The starting design was a nanobody set against TorD, a molecular chaperone from Planctomycetota.

The target, possibly one domain of the full protein: MQETLNKVCQRADSYKFMSECYYLPDEELIQKVADIAQTNQFFAELCNCILSGFELESLKIDYTQLFVGPFKLLAPPYGSVYFEDGRIMGESTIDVRNWYEKEGLDVIIKDAPDHIAMELEFMYYLIAKQTQATNEGNLQDIQLYQQKQKSFLYVHLARWLPKFAEKVQKNAQTEFYKKLARLTEIFVQKDLDAYASLDTQQWG

The starting nanobody: QVQLQESGGGLVQAGGSLRLSCAASGSISRNSQMGWYRQAPGKQREFVAISGRFFGSLAGSVKGRFTISRDNAKNTVYLQMNSLEPEDTAVYYCNVLLDSKEYWGQGTQVTVSA

The two are predicted to dock like this:
């Protein structure tokens, strides 16, 4: 069963929004949180956390201690940190970069490719390619980009996100980051589960 | 309103290098797309490079020779052009996409002599 174009766009917007939430907060982010709560009930509870001007400074402090430093990082936002099987830091990071390169994308900032914000934005990109294929009537490319989304979630983003979200919820000083991490985990898992349902229906 | 100022064009011999800059005035989001297009005489404008927040993409004809980079604090995108060929001769245009509205620079001439 194919998603409607409206649902595809909403899903893409959700990944882009989550990506923006995992980088240094600013006034634009505060407004975007308020705006998305009007059109997407899934994120509405974030609105309650952020509707005061003094909360921006608290968010910046919490962001820094969770994700940046200069001291101990309480929830490092990189996939390689959370892989369990005697993980080799270069291999998972390199694989994520290869995923981007296969789509013609280069990382243009000085940060690791497996940062949560980048992996979330890559999902946005893959969904945008599905939208383009839909507009062109290219059924093979629709299926290709759906499979790429499922595979990337299964191999990377959805695989490490639960451990990352647990660390954020444990160590965050603000309700914003606690709820954001929980909602991110729920959203990504629901998205992965939707692909499992689709596969089951297709093979009857 | 966004205004774009390009710089760094000029005349260079084949095999040489140039660095183009495009500074955006006004308020732009760190999430805006900024990029470069070029137009040779008698040809249609073509894509060269684009930069989003984290990711960039280059046209196949310039991969390995050109690099796009971005300084969000200065609202500036750069195009480093190495190993220039006469076929790279064109007017290079900066482009910004903000809130579904496109903004274009006036262009800077790059001329690569044999």
């Amino acid at each position: 069963m194919q998603e409607t174009l409206n649902k595809v766009c909403q899903r893409a917007d959700s990944y882009k929004f989550m990506s923006e939430c995992y980088y240094l907060p600013d006034e634009e982010l505060i407004q975007k949180v308020a705006d998305i709560a009007q059109t997407n009930q899934f994120f509405a509870e974030l609105c309650n956390c952020i509707l005061s001007g003094f909360e921006l400074e608290s968010l910046k402090i919490d962001y820094t201690q969770l994700f940046v430093g200069p001291f101990k990082l309480l929830a490092p936002p990189y996939g390689s940190v959370y892989f369990e099987d005697g993980r080799i830091m270069g291999e998972s990071t390199i694989d994520v970069r290869n995923w981007y390169e296969k789509e013609g994308l280069d990382v243009i900032i000085k940060d690791a490719p497996d940062h949560i914000a980048m992996e979330l934005e890559f999902m946005y990109y893959l969904i945008a390619k599905q939208t383009q294929a839909t507009n062109e009537g290219n059924l093979q490319d629709i299926q290709l980009y759906q499979q790429k989304q499922k595979s990337f979630l299964y191999v990377h983003l959805a695989r490490w996100l639960p451990k990352f979200a647990e660390k954020v919820q444990k160590n965050a000083q603000t309700e914003f980051y606690k709820k954001l991490a929980r909602l991110t985990e729920i959203f990504v898992q629901k998205d992965l589960d939707a692909y499992a349902s689709l596969d089951t229906q297709q093979w009857g | 309103q966004v205004q774009l100022q390009e710089s760094g064009g000029g005349l260079v011999q084949a095999g040489g290098s140039l660095r183009l800059s495009c500074a955006a005035s006004g308020s732009i989001s760190r999430n805006s797309q900024m990029g470069w297009y070029r137009q040779a005489p008698g040809k249609q404008r073509e894509f060269v490079a684009i930069s989003g927040r984290f990711f960039g993409s280059l046209a196949g004809s310039v991969k390995g020779r050109f690099t796009i980079s971005r300084d969000n604090a200065k609202n500036t995108v750069y195009l480093q052009m190495n190993s220039l060929e006469p076929e790279d001769t064109a007017v290079y245009y900066c482009n910004v996409l903000l809130d579904s509205k496109e903004y274009w620079g006036q262009g800077t001439q790059v001329t690569v002599s044999a």

Residues are numbered sequentially along each chain, without an antibody numbering scheme. Every structure and outcome here came from computational prediction, and none was measured in an assay.

The nanobody sat with CDR2 against a patch of helices and loops. Its Phe54 lay against the target's Tyr23, Ile109, Ala117, Met118 and Glu121, and its Phe55 among Tyr100, Leu105, Val107, Met118, Glu121 and Phe122. The binder's Phe54, Gly56 and Ser57 also hydrogen-bonded to the backbone of the target loop running from Gly104 to Ile108. CDR1 added hydrogen bonds to the target's Glu20, Leu24 and Glu28. Each mutant was compared with the parent, meaning the best design up to that point.

Aspartate in place of Phe54 was predicted to diminish binding. It kept the backbone bond to the target's Ile108 and formed a hydrogen bond to Tyr23, but lost Ala117 and brought a negative charge near Glu121. That was probably a poor trade in a largely greasy site.

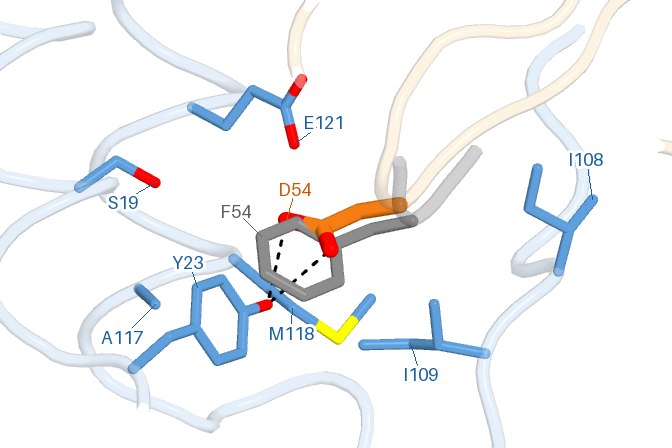
Aspartate in place of Phe54 near the target's Tyr23 and Glu121, with the old side chain gray, the new one orange and target residues blue. Dashes in these pictures mark polar contacts in a single prediction; the text goes by what most predictions agree on, which may be fewer bonds.

With tryptophan in place of Phe55, predicted binding fell sharply. The complex had no reliable pose, so the new contacts could not be read. The larger ring may not have fitted the space between the target's Tyr100, Met118 and Phe122.

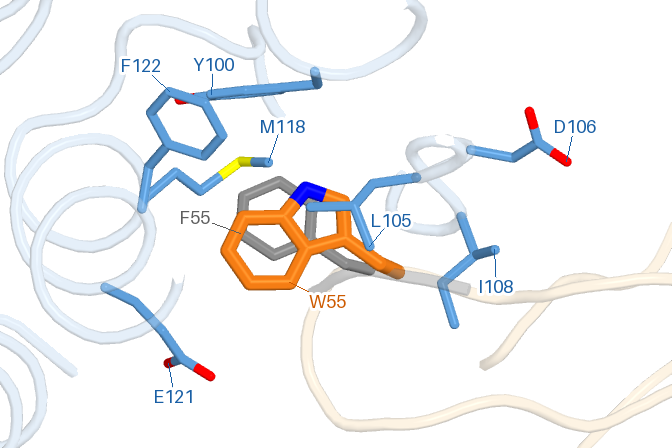
Tryptophan in place of Phe55, with the target's Tyr100, Leu105, Met118 and Phe122.

Glutamate in place of Gly56 was predicted to boost binding. The backbone bond to the target's Asp106 survived, and the new side chain rested on Ile108, apparently outweighing the like charge of Asp106. Elsewhere, CDR1's hydrogen bonds shifted and the binder's Asp99 gained a salt bridge to the target's Lys32. This mutant became the parent.

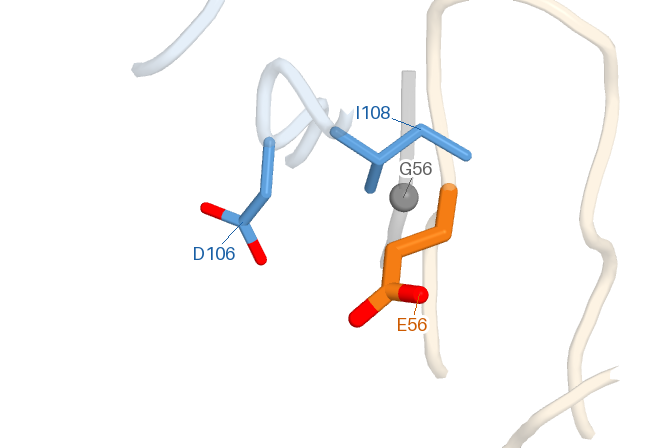
Glutamate in place of Gly56, beside the target's Asp106 and Ile108.

Glutamine in place of Arg53, together with leucine in place of Phe54, greatly diminished predicted binding. Both original residues had leaned on the target's Tyr23. The mutant could not be placed with confidence, and neither edit could be blamed alone.

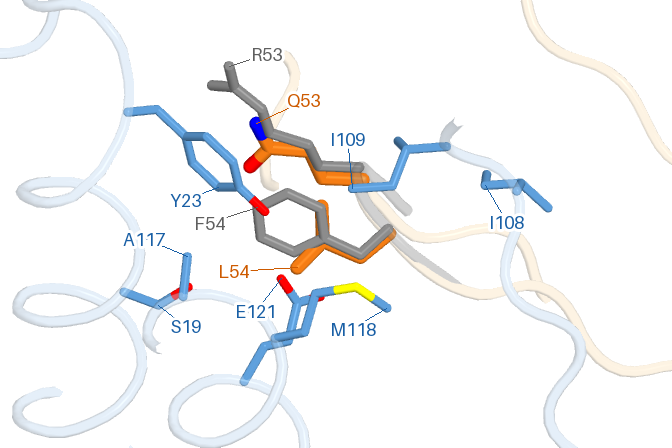
Glutamine in place of Arg53 and leucine in place of Phe54, near the target's Tyr23, Ile109 and Met118.

A mutant with glutamine in place of Glu56 and isoleucine in place of Leu97 came out ahead in predicted binding. Gln56 kept the contacts with the target's Asp106 and Ile108 while shedding the like charge. In CDR3, residue 97 only grazed the target's Tyr124 before and after. Relief of repulsion was a plausible explanation, though the edits were not separated, and both were carried forward.

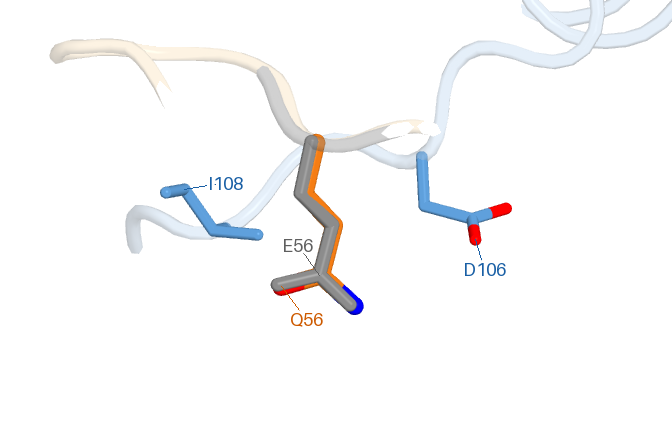
Glutamine in place of Glu56, beside the target's Asp106 and Ile108.

Serine in place of Gln33 left predicted binding about the same. This CDR1 glutamine had only brushed the target's Lys16, Glu121 and Tyr124, so little was at stake when the shorter serine drew away. The parent stayed.

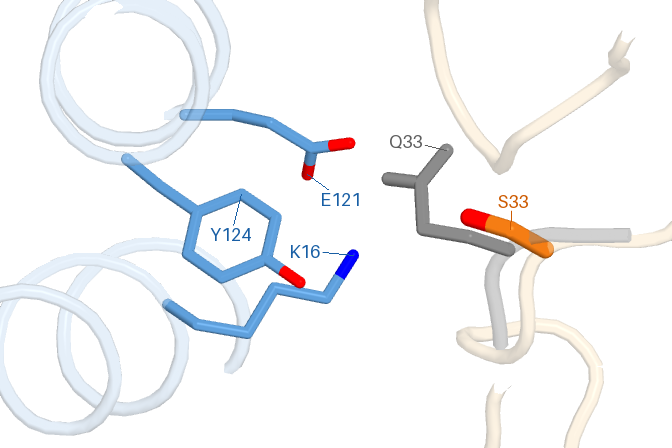
Serine in place of Gln33, with the target's Lys16, Glu121 and Tyr124.

Isoleucine in place of Leu58 made no appreciable difference to predicted binding and was not kept. The leucine had skimmed the target's Gly104, and the isoleucine made no lasting contact.

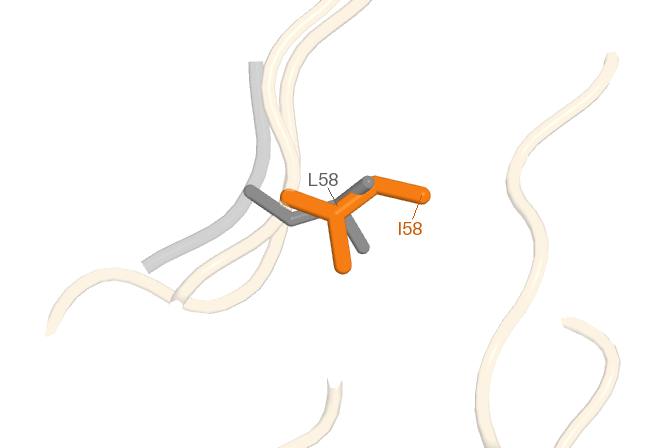
Isoleucine in place of Leu58, with no target residue close enough to be drawn.

With asparagine in place of Ser29 and tyrosine in place of Asn31, predicted binding held steady. Residue 29 lost its hydrogen bond to the target's Glu28. Tyr31 still lay against Glu20 but traded a backbone bond to Lys16 for a hydrogen bond to Asp26. Gains and losses may have cancelled, and the parent remained.

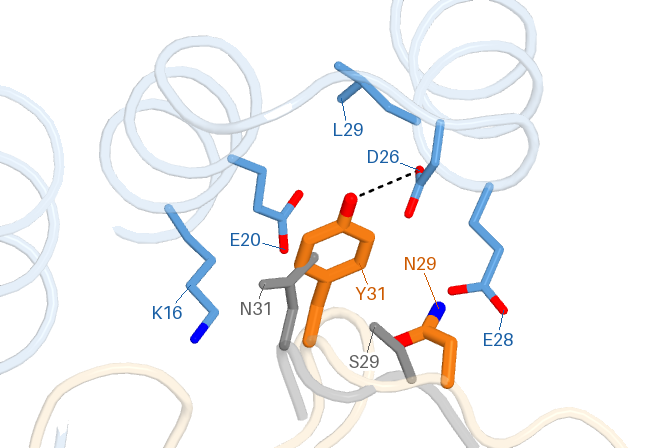
Asparagine in place of Ser29 and tyrosine in place of Asn31, near the target's Lys16, Glu20, Asp26 and Glu28.

Leucine in place of Ser51, paired with lysine in place of Phe54, was predicted to diminish binding severely. Leu51 made fuller contact with the target's Ile108, but Lys54 no longer packed against Glu121, and the binder's Phe55 slipped off the target's Phe122. Burying a charge was the likelier problem, although it was not tested alone.

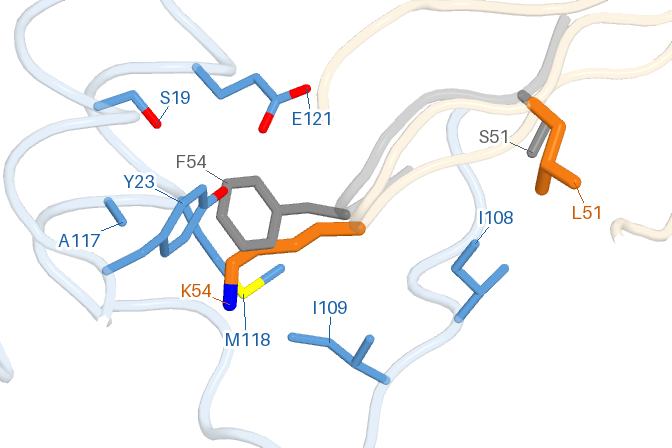
Leucine in place of Ser51 and lysine in place of Phe54, with the target's Tyr23, Ile108, Met118 and Glu121.

Threonine in place of Gln33 and glutamine in place of Ile97 together left predicted binding essentially unchanged. Thr33 lost the old side chain's faint contacts, and Gln97 stayed at the fringe of the target's Tyr124. Neither edit was kept.

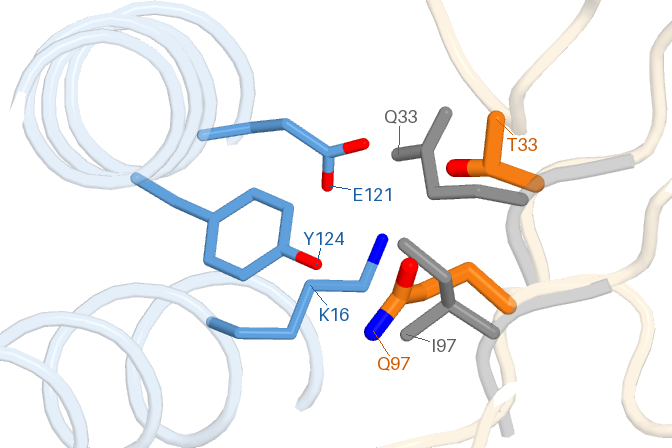
Threonine in place of Gln33 and glutamine in place of Ile97, near the target's Lys16, Glu121 and Tyr124.

Glycine in place of Asn31 with leucine in place of Phe54 lowered predicted binding. Gly31 kept its backbone bond to the target's Lys16 but had no side chain to lay on Glu20. Leu54 fell short of Ala117, and the binder's Phe55 again lost the target's Phe122. Leucine may have been too small to replace the ring, though the glycine could have shared the cost.

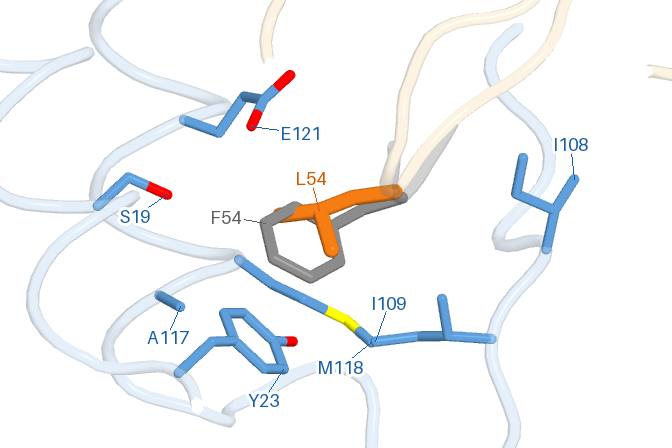
Leucine in place of Phe54, among the target's Tyr23, Ile109, Ala117 and Met118.

Leucine in place of Gln33 plus glutamine in place of Arg53 was predicted to diminish binding. Leu33 settled against the target's Tyr124, while residue 53 left Tyr23 and made a backbone bond to Glu121. The binder's Tyr37 also gained a hydrogen bond to the target's Gln132. These contacts did not readily explain the decline.

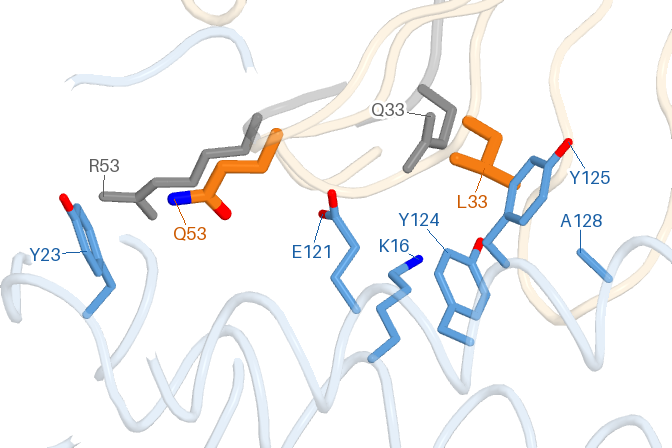
Leucine in place of Gln33 and glutamine in place of Arg53, with the target's Tyr23, Glu121 and Tyr124.

Isoleucine in place of Phe55 caused a steep drop in predicted binding and left the pose uncertain. Isoleucine is hydrophobic but smaller and branched, which suggested that the site needed the shape of the flat ring as well as its greasiness.

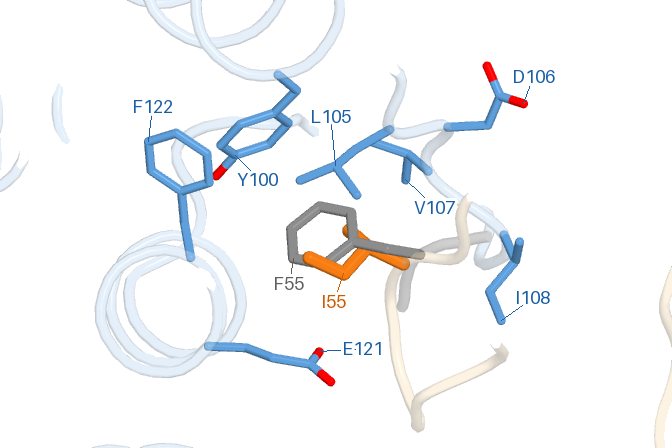
Isoleucine in place of Phe55, with the target's Tyr100, Leu105, Val107 and Phe122.

Serine in place of Phe55 was predicted to diminish binding drastically, again without a trustworthy pose. A small polar side chain would presumably have left the hydrophobic pocket mostly empty.

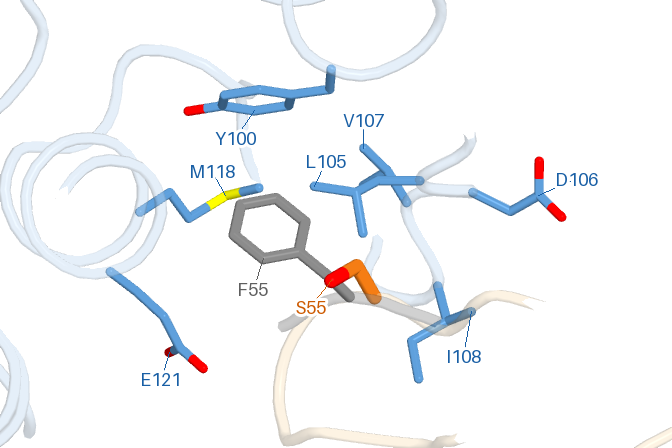
Serine in place of Phe55, with the target's Tyr100, Leu105, Val107 and Met118.

Leucine in place of Gly52 boosted predicted binding. The glycine had hardly reached the target's Ile108, whereas the leucine nestled against Glu121, Tyr124 and Tyr125. The binder's Arg53 left the target's Tyr23, but both it and Phe54 gained backbone bonds to Glu121. Covering the tyrosines with a nonpolar side chain probably helped seat the loop, and this mutant became the parent.

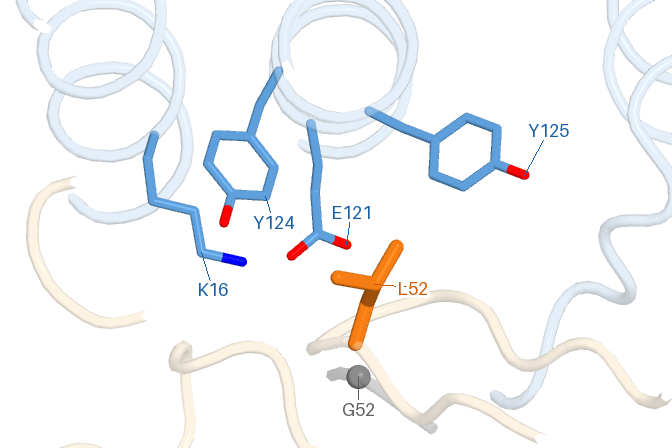
Leucine in place of Gly52, against the target's Glu121, Tyr124 and Tyr125.

Predicted binding declined with glycine in place of Asp99. The edit removed a like charge near the target's Asp13, but also the salt bridge to Lys32, and the binder's Ser100 lost its hydrogen bonds to the target's Cys9 and Asp13. The aspartate seemed to help hold this stretch of CDR3 in position.

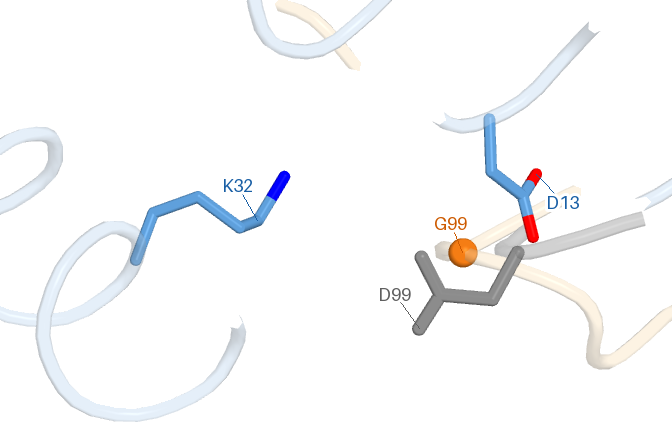
Glycine in place of Asp99, near the target's Asp13 and Lys32.

Glycine in place of Ser57 had little effect on predicted binding and was not adopted. The hydrogen bond to the backbone of the target's Gly104 disappeared, while the binder's Gln33 gained one to the target's Tyr124. The serine's bond was apparently dispensable or offset.

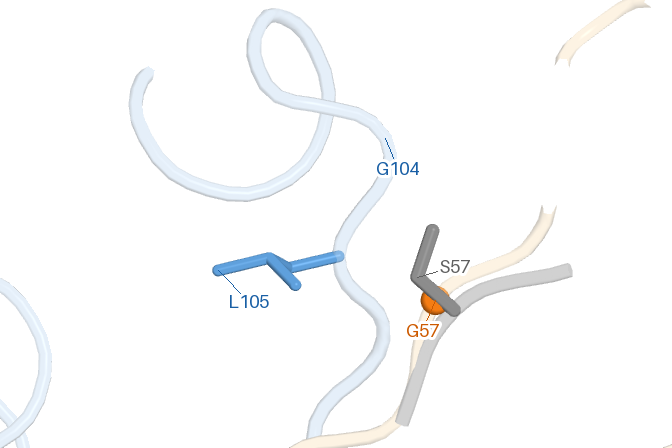
Glycine in place of Ser57, beside the target's Gly104 and Leu105.

Glycine in place of Asn31, combined with arginine in place of Phe54, was predicted to diminish binding substantially. Gly31 lost the bonds to the target's Lys16 and Glu20. Arg54 kept its backbone bonds and hydrogen-bonded to Tyr23, but stopped packing against Glu121. A charge in this greasy site was again suspect, though either edit could have contributed.

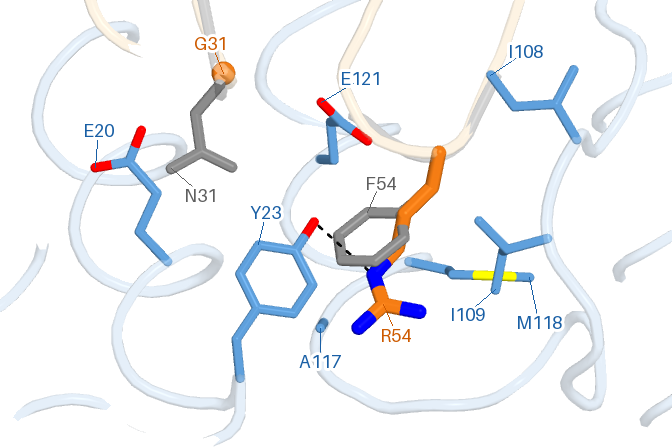
Glycine in place of Asn31 and arginine in place of Phe54, with the target's Glu20, Tyr23, Met118 and Glu121.

The best design overall carried leucine in place of Gly52, glutamine in place of Gly56 and isoleucine in place of Leu97. Its modelled interface was confident, and it was predicted to bind far better than the starting design.

Its sequence: QVQLQESGGGLVQAGGSLRLSCAASGSISRNSQMGWYRQAPGKQREFVAISLRFFQSLAGSVKGRFTISRDNAKNTVYLQMNSLEPEDTAVYYCNVILDSKEYWGQGTQVTVSA

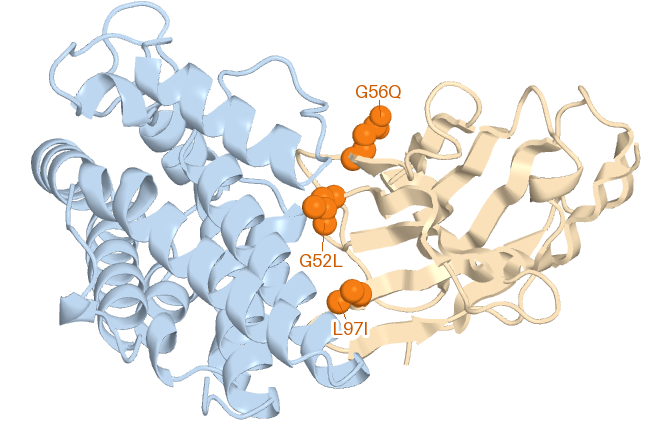
The whole final complex, with the target pale blue, the binder pale orange and the side chains that differ from the start as orange spheres.

For this target, the predictions favor an interface built on CDR2, with phenylalanine at binder positions 54 and 55 filling the hydrophobic site around the target's Met118. Every mutant that replaced either ring fared worse, whether the substitute was charged, polar, aliphatic or larger. Beside the rings, the predictions favor leucine at 52 to cover the target's Tyr124 and Tyr125. At 56 they favor a long side chain that lies on the target's Ile108, probably best uncharged so near Asp106.

In CDR3, the binder's Asp99 appears worth keeping for its salt bridge to the target's Lys32. Binder positions 29, 33, 57, 58 and 97 tolerated some substitutions, as did 31 with tyrosine. The predictions argue against mutants with glycine at 31 or glutamine at 53, though those edits only ever came paired with others, and most strongly against giving up either phenylalanine.